# Design review: a minibinder for a Bacteroidota START-like protein

The site on this START-like domain-containing protein from Bacteroidota poses a mixed chemical problem. Aspartates and glutamates surround a few leucine and aromatic side chains, so a binder has to cover nonpolar surface while accommodating charges that are costly to take out of water.

Target sequence: MPQQMKQFELEYVLQASQKVIFDRLSNPSGLSEWFADDVNQKGKVYTFIWDGSEQQAELITKKDNRLIRFHWLDSEDEDSYFEFKIEIDALTNDLSLIITDFADEDEIEESIELWDTQIAELKHVLGI

Starting binder: QQARVVVNDDDDDGDEEEEYEERYERLREMFAYLMGVDEVDENMSLKTLVFLLRAFFRARRRRR

Modelled complex:
Amino acid sequence: MPQQMKQFELEYVLQASQKVIFDRLSNPSGLSEWFADDVNQKGKVYTFIWDGSEQQAELITKKDNRLIRFHWLDSEDEDSYFEFKIEIDALTNDLSLIITDFADEDEIEESIELWDTQIAELKHVLGI
Amino acid sequence: QQARVVVNDDDDDGDEEEEYEERYERLREMFAYLMGVDEVDENMSLKTLVFLLRAFFRARRRRR
Repeated sequence: MPQQMKQFELEYVLQASQKVIFDRLSNPSGLSEWFADDVNQKGKVYTFIWDGSEQQAELITKKDNRLIRFHWLDSEDEDSYFEFKIEIDALTNDLSLIITDFADEDEIEESIELWDTQIAELKHVLGI
Repeated sequence: QQARVVVNDDDDDGDEEEEYEERYERLREMFAYLMGVDEVDENMSLKTLVFLLRAFFRARRRRR
């Protein structure tokens, strides 16, 4: 029985500058350092490549150094997306990466583990 | 020889290498369980594991 996908949000505190982080979230070369094996962009369409397999996402919204949102083109849920947002604490200057994603409720814990794994790789690549 | 004495200056960076290996092994175990296999190709990269697991979830959602 199909379940409606649920939105969930994750927060990761990162010890790097806003521009360094956002370049790795938005630029094809930056994304290919940690997120995929290779990334190409033509217009609003990003092509992500893993082990020769391709998956395409459409860029929905980009706000320089603050937010980037994508929609997987093969998704059956037209309203789903994944999003990276940077928040800077006004008092401490701590940088938080906020990830919003969608998954079936019984897959959310696994989805979080996958994001944890990818963010650990991002931190490793950046040396933080 | 005491194990506690060996916990010195180099351990303050939080065991990042051990945490990485633990994550990798958990994902390999998850992949093996979901795909119904005994072993996962040890040359499979972490990026590929994450991708394949997400692809599995997407395929399963389509069949539900």

Nothing here is measured in a laboratory: the structures are computed, and each effect is judged from the predicted interface.

At the start, the binder's two helices lie against the target helix carrying E110, E113, L114 and T117. The second binder helix also reaches target W34 and W50, and its arginine-rich end meets target D74, E76, D104, D106 and E107. Every mutation is in the binder, and each mutant is compared with the template, the best design up to that point.

## The C-terminal tail and the helix faces

If R64E is introduced into the binder, binding is predicted to weaken greatly. The terminal R64 forms salt bridges with target D104 and D106, whereas the mutant cannot be placed reliably on the target. Reversing the charge probably turns attraction to this acidic patch into repulsion. The starting design remains the template.

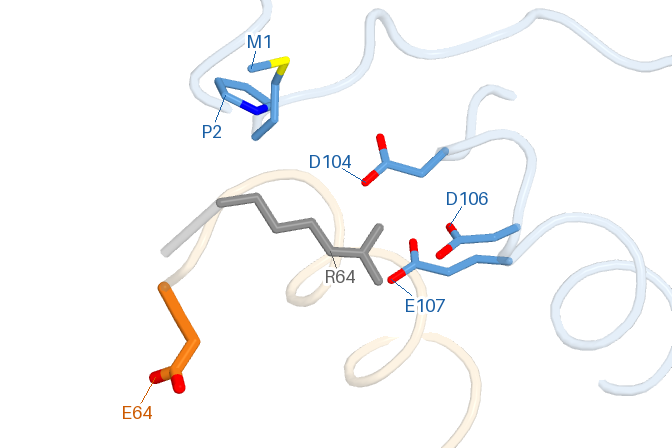
R64E laid onto the earlier pose near target D104, D106 and E107, with the old side chain gray, the new one orange and target residues blue. In every panel, a dashed line is a polar contact in that particular model; a bond that most other predictions lack is treated as absent in the text.

It seems that R26N+L53V+R61L, when placed in the template, is highly unfavorable to predicted binding. In the template, R26 pairs with target E113, L53 rests on target L114, and R61 lies against target M5 and D104 while pairing with E107. The mutant has no dependable pose and is dropped. Lost positive charge is a plausible cause, but the smaller valine may share the blame.

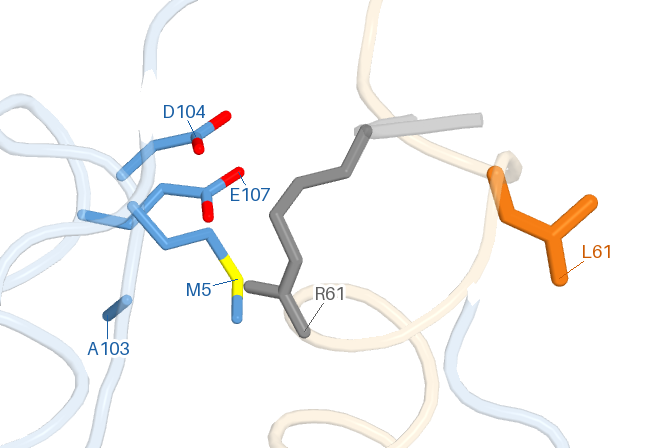
R61L laid onto the earlier pose, beside target M5, A103, D104 and E107.

If M30Q is engineered into this binder, the target is expected to find it a much looser partner. M30, on the first helix, leans on target E110, and with glutamine the complex becomes uncertain. Methionine may suit the nonpolar stem of that glutamate better than a polar amide of similar length does. M30 stays.

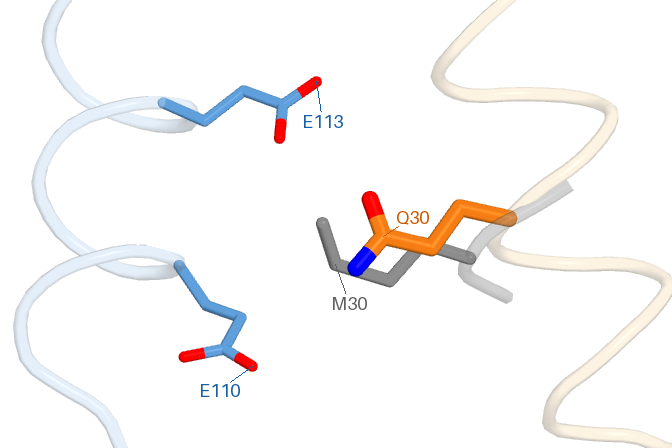
M30Q beside target E110 and E113.

## The connecting loop and the first helix

The M44L variant probably binds the target better, going by the prediction, and becomes the template. Neither methionine nor leucine at this position, in the loop between the helices, holds a lasting contact with the target, and binder R62 even loses its salt bridge to target D74. The contacts do not explain the gain, though an effect on the binder's own fold is possible.

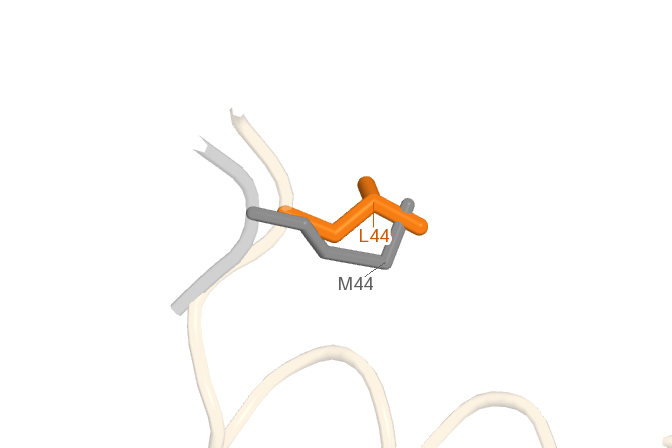
M44L, with no target residue near enough to be drawn.

If Y20R is made, the binder is predicted to bind the target about equally well. Y20, on the first helix, has no regular partner, while arginine pairs with target E121 and lies against H124. The bridge from binder R62 to target D74 also returns. An added salt bridge need not be a net gain, perhaps because exposed charges are already well served by water. The template keeps its tyrosine.

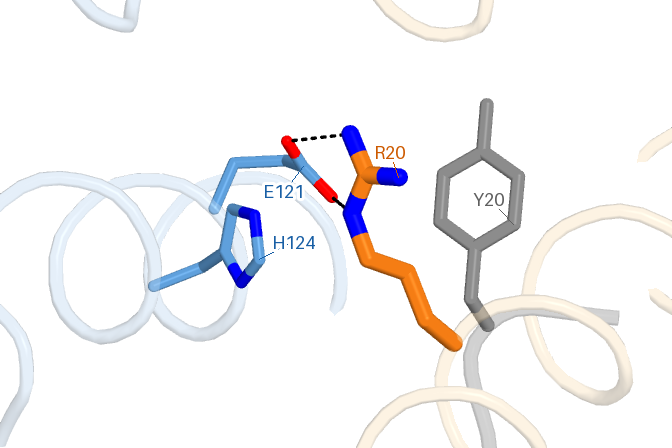
Y20R beside target E121 and H124.

## Along the second helix

If Q2L+L53F+R58Q is introduced, modelled binding weakens, and the mutant is set aside. Near the N terminus, Q2 grazes target Q7 and E9, and leucine grazes only Q7. Phenylalanine at 53 keeps target L114 and adds E110. Glutamine at 58 replaces a salt bridge to target D74 with hydrogen bonds to its side chain and backbone. These may be a poor substitute for charge, or the ring may fit less well than leucine.

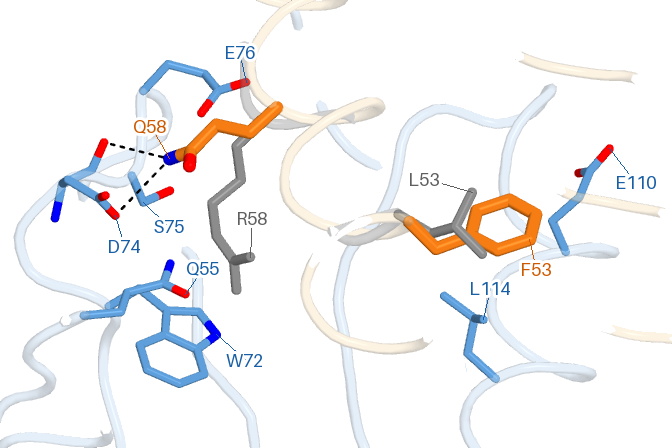
R58Q and L53F with target Q55, W72, D74, E110 and L114.

In the template, V50S+R58T+R64L appears very unfavorable to computed binding. V50 sits against target L114, T117 and Q118, while R58 pairs with target D74 and R64 with target D104 and D106. No trustworthy arrangement emerges for the mutant, which is not kept. It gives up nonpolar packing and charge pairing together, and either loss could matter.

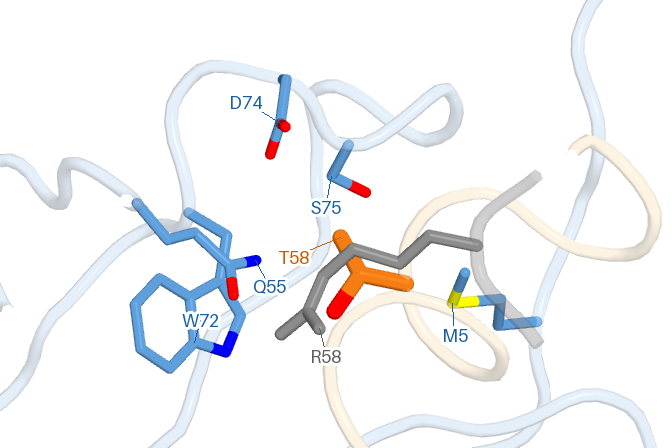
R58T among target M5, Q55, W72, D74 and S75.

With Q2N+R26H+V50Q engineered in, the binder is predicted to be a far looser partner, so the template stands. Q2 only skims target Q7 and E9, but R26 pairs with target E113 and V50 covers target L114, T117 and Q118. The mutant's placement is too uncertain to assign new contacts. Histidine is shorter than arginine and mostly neutral, and glutamine may be too long and polar for the valine's place.

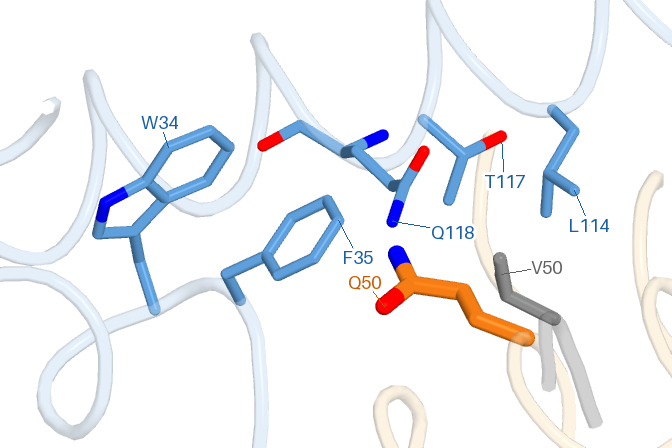
V50Q among target W34, F35, L114, T117 and Q118.

## The rim of the interface

The Q1R+Y20R+Y33R variant is expected to bind the target better, and all three mutations are carried forward. R20 again pairs with target E121 and rests on H124. Positions 1 and 33 have no persistent target contact before or after. Elsewhere, binder Q2 settles on target Q7, and binder R62 regains target D74. Since Y20R alone changes little, the gain seems to need at least one of the other arginines, perhaps through general attraction to an acidic surface.

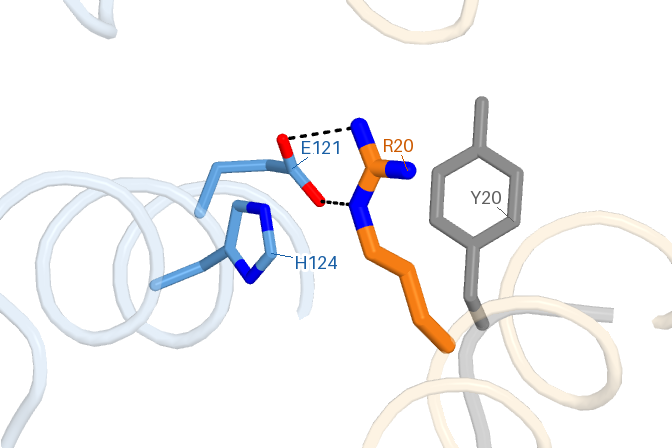
Y20R with target E121 and H124.

If V5G+D9A+F51Y is made, the binder binds about as well in the prediction, and the template is unchanged. Glycine, in the binder's short strand, loses V5's backbone hydrogen bonds to target E9 and E11 and its packing against L10. Alanine loses D9's salt bridge to target K123, and binder Q2 and R4 let go of target Q7 and E9, respectively. Tyrosine at 51 meets target W50 and S53 as phenylalanine does. The N-terminal contacts may contribute less than their appearance suggests.

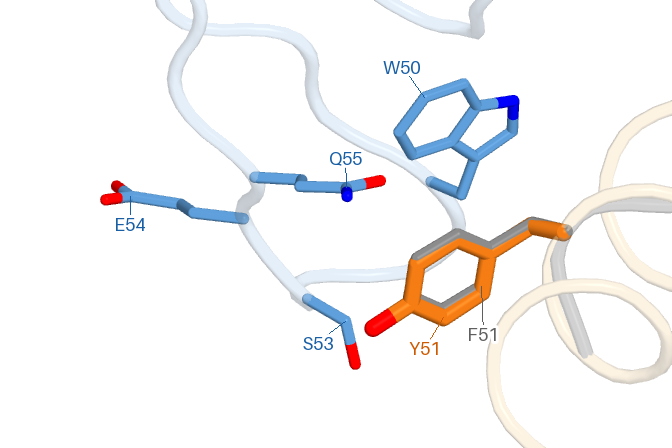
F51Y beside target W50, S53, E54 and Q55.

## The central helical contacts and their neighbors

If R20H+L27T+R54Q is introduced, predicted binding falls sharply, and the mutant is discarded. Histidine reduces the salt bridge with target E121 to a hydrogen bond and leaves H124. L27 covers target E113, L114 and T117, whereas threonine only brushes T117. Glutamine at 54 keeps the hydrogen bond to target Q118 but loses arginine's packing against L114 and W115. Binder R62 and R64 also lose salt bridges, while binder M30, T48 and R58 gain packing. Thinner coverage of the target helix and weaker charge pairing are both likely contributors.

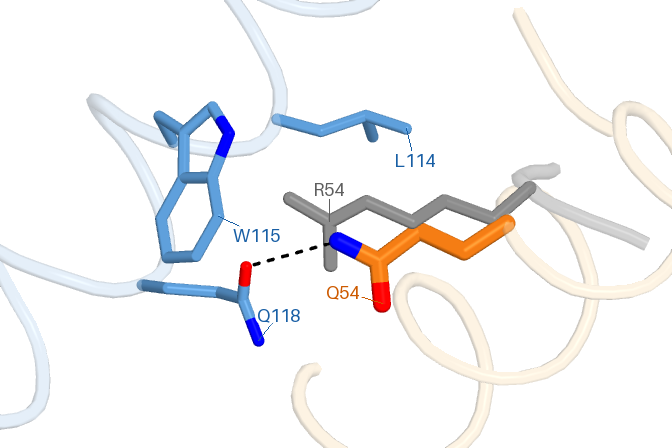
R54Q beside target L114, W115 and Q118.

It seems that D9E+R26Q+K47L is strongly unfavorable to modelled binding, so it is not adopted. Positions 9 and 26 lose their salt bridges to target K123 and E113, respectively. Leucine at 47 lies against target W34, F35 and A36, but cannot make lysine's hydrogen bonds to the backbone of target S32 and A36. Binder L27 also slips off target E113 and L114, while binder T48 picks up target D51. The new packing apparently fails to repay these losses.

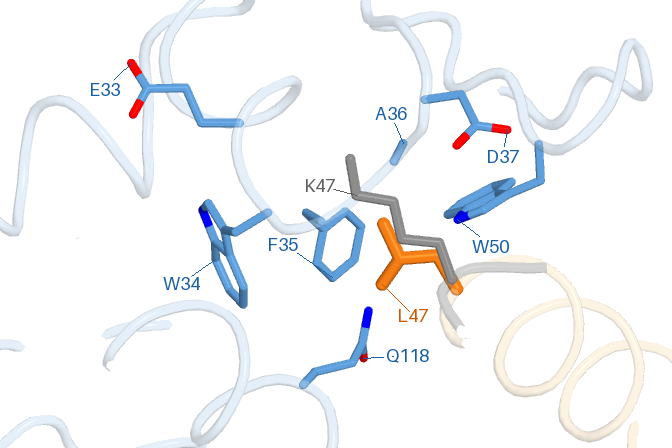
K47L among target E33, W34, F35, A36 and W50.

If Q2N+L46I+R61K is engineered in, the target is expected to find the binder a much weaker partner, and the template holds. Asparagine leaves target Q7. Isoleucine, early in the second helix, keeps target E121 but loses T117. Lysine pairs with target D104, giving up arginine's bridge to E107 and its packing against M5 and D104. Binder R4 and V5 also lose contacts with target E9. Charge is conserved throughout, which suggests that shape and reach matter too.

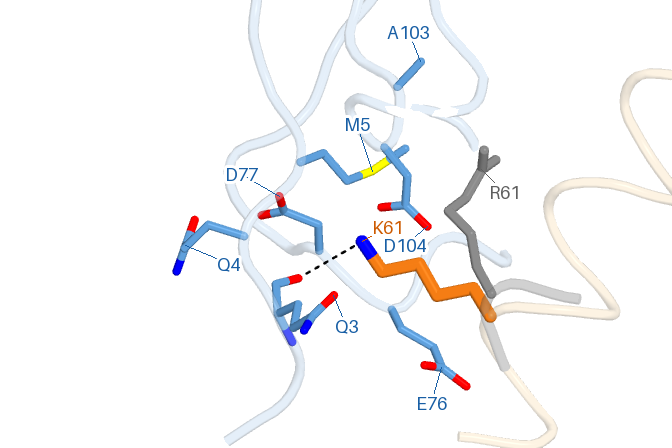
R61K near target M5, E76, A103 and D104.

## The N-terminal strand and the helix flanks

The Q2I+V6D+V7A variant probably binds about equally, as computed, and is not carried forward. I2 trades contact with target Q7 for backbone hydrogen bonds to E9 and E11 and packing against L10. Position 6 moves from target E11 to a salt bridge with K123, and alanine loses V7's hold on target E11 and Y12. Binder R1 engages target E11, E87 and I98 as binder R4 withdraws from E9 and E11. The segment appears to slide along the target strand into a comparable pairing.

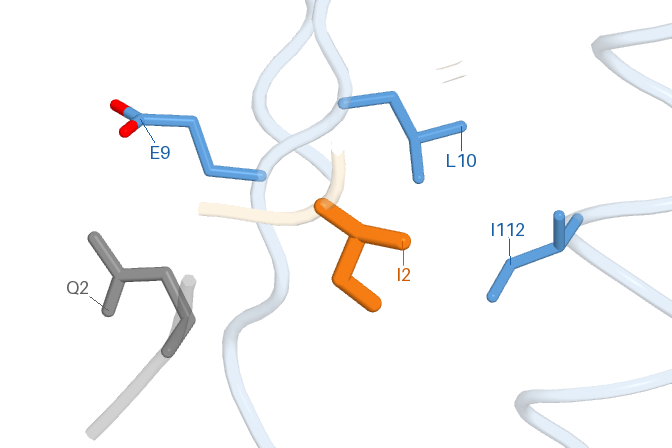
Q2I near target E9, L10 and I112, with the old binder laid onto the new pose.

If R28V+S45T+L53I is made, the binder is predicted to bind better, and this mutant becomes the template. Position 28 in the first helix and position 45 in the loop make no sustained target contact in either form. Isoleucine at 53 rests on target L114 as leucine does, and binder L27 loses touch with target E113. These contacts leave the gain unexplained, and no single mutation can take the credit.

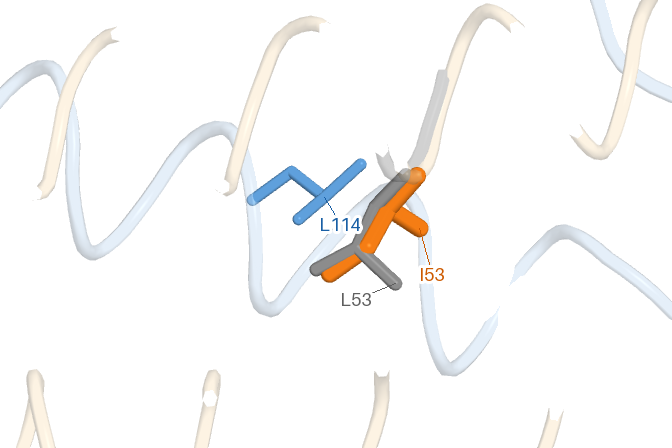
L53I beside target L114.

If Q2I+V7A+F51Y is introduced, predicted binding stays about the same, and the template is retained. I2 again leaves target Q7 to pair with the backbone of E9 and E11 and lie against L10, while binder R1 reaches target E11, E87 and I98. A7 loses target E11 and Y12, and Y51 keeps target W50 and S53. One strand pairing again seems to substitute for another.

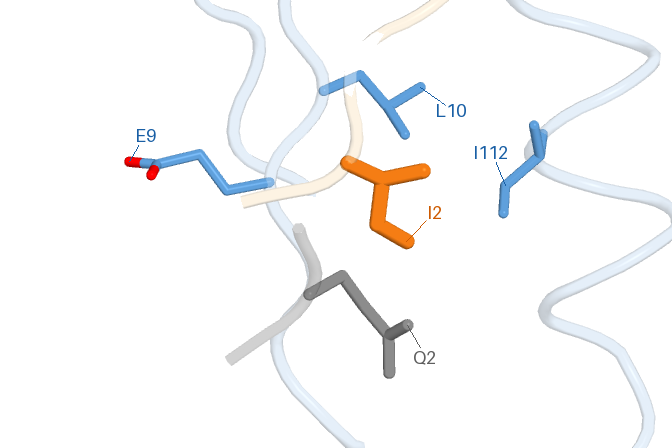
Q2I with target E9, L10 and I112, the old binder overlaid on the new pose.

It seems that R4N+V6R+V7M, when placed in the template, is of little consequence for computed binding, and it is not kept. R4 forms salt bridges with target E9, E11 and E87 and touches I98, though it sits near the like charge of target K85. V6 skims target E11, and V7 pairs with that residue's backbone and rests on target Y12. None of the replacements holds a stable contact, which suggests that the helices supply most of the predicted binding.

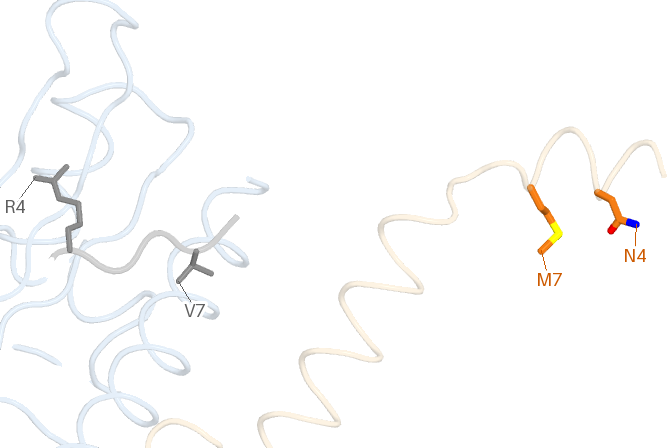
R4N and V7M, with the old binder laid onto the new pose and no target residue near enough to be drawn.

## The interface as a whole

The best design overall carries Q1R+Y20R+R28V+Y33R+M44L+S45T+L53I and is predicted to bind far better than the start. Its interface is modelled with confidence, and in it binder R33 forms a salt bridge with target E110.

Final binder: RQARVVVNDDDDDGDEEEEREERYERLVEMFARLMGVDEVDENLTLKTLVFLIRAFFRARRRRR

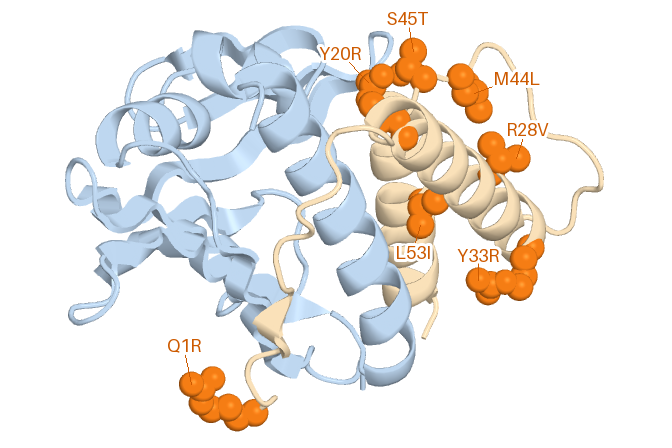
The final complex, with the target pale blue, the binder pale orange and side chains that differ from the start as orange spheres.

The predictions favor a binder that covers the target helix around L114 and T117 with nonpolar side chains and meets the surrounding acids with long, positive ones. Single mutations give the clearest support to methionine at binder position 30 and to avoiding an acid in place of R64.

Combined mutations point, less specifically, to aliphatic side chains at binder L27, L46, V50 and I53, to arginines at 26, 54, 58 and 61, and to a lysine at 47 that can donate hydrogen bonds to the target backbone. Binder F57, R60 and R62 also sit in the interface but are untested. Position 51 accepts phenylalanine or tyrosine, and the N-terminal strand tolerates considerable change.

The predictions argue against making the nonpolar helix contacts polar, against removing positive charges that face the target's acids, and against assuming that a similar side chain, such as lysine for arginine, will do the same job.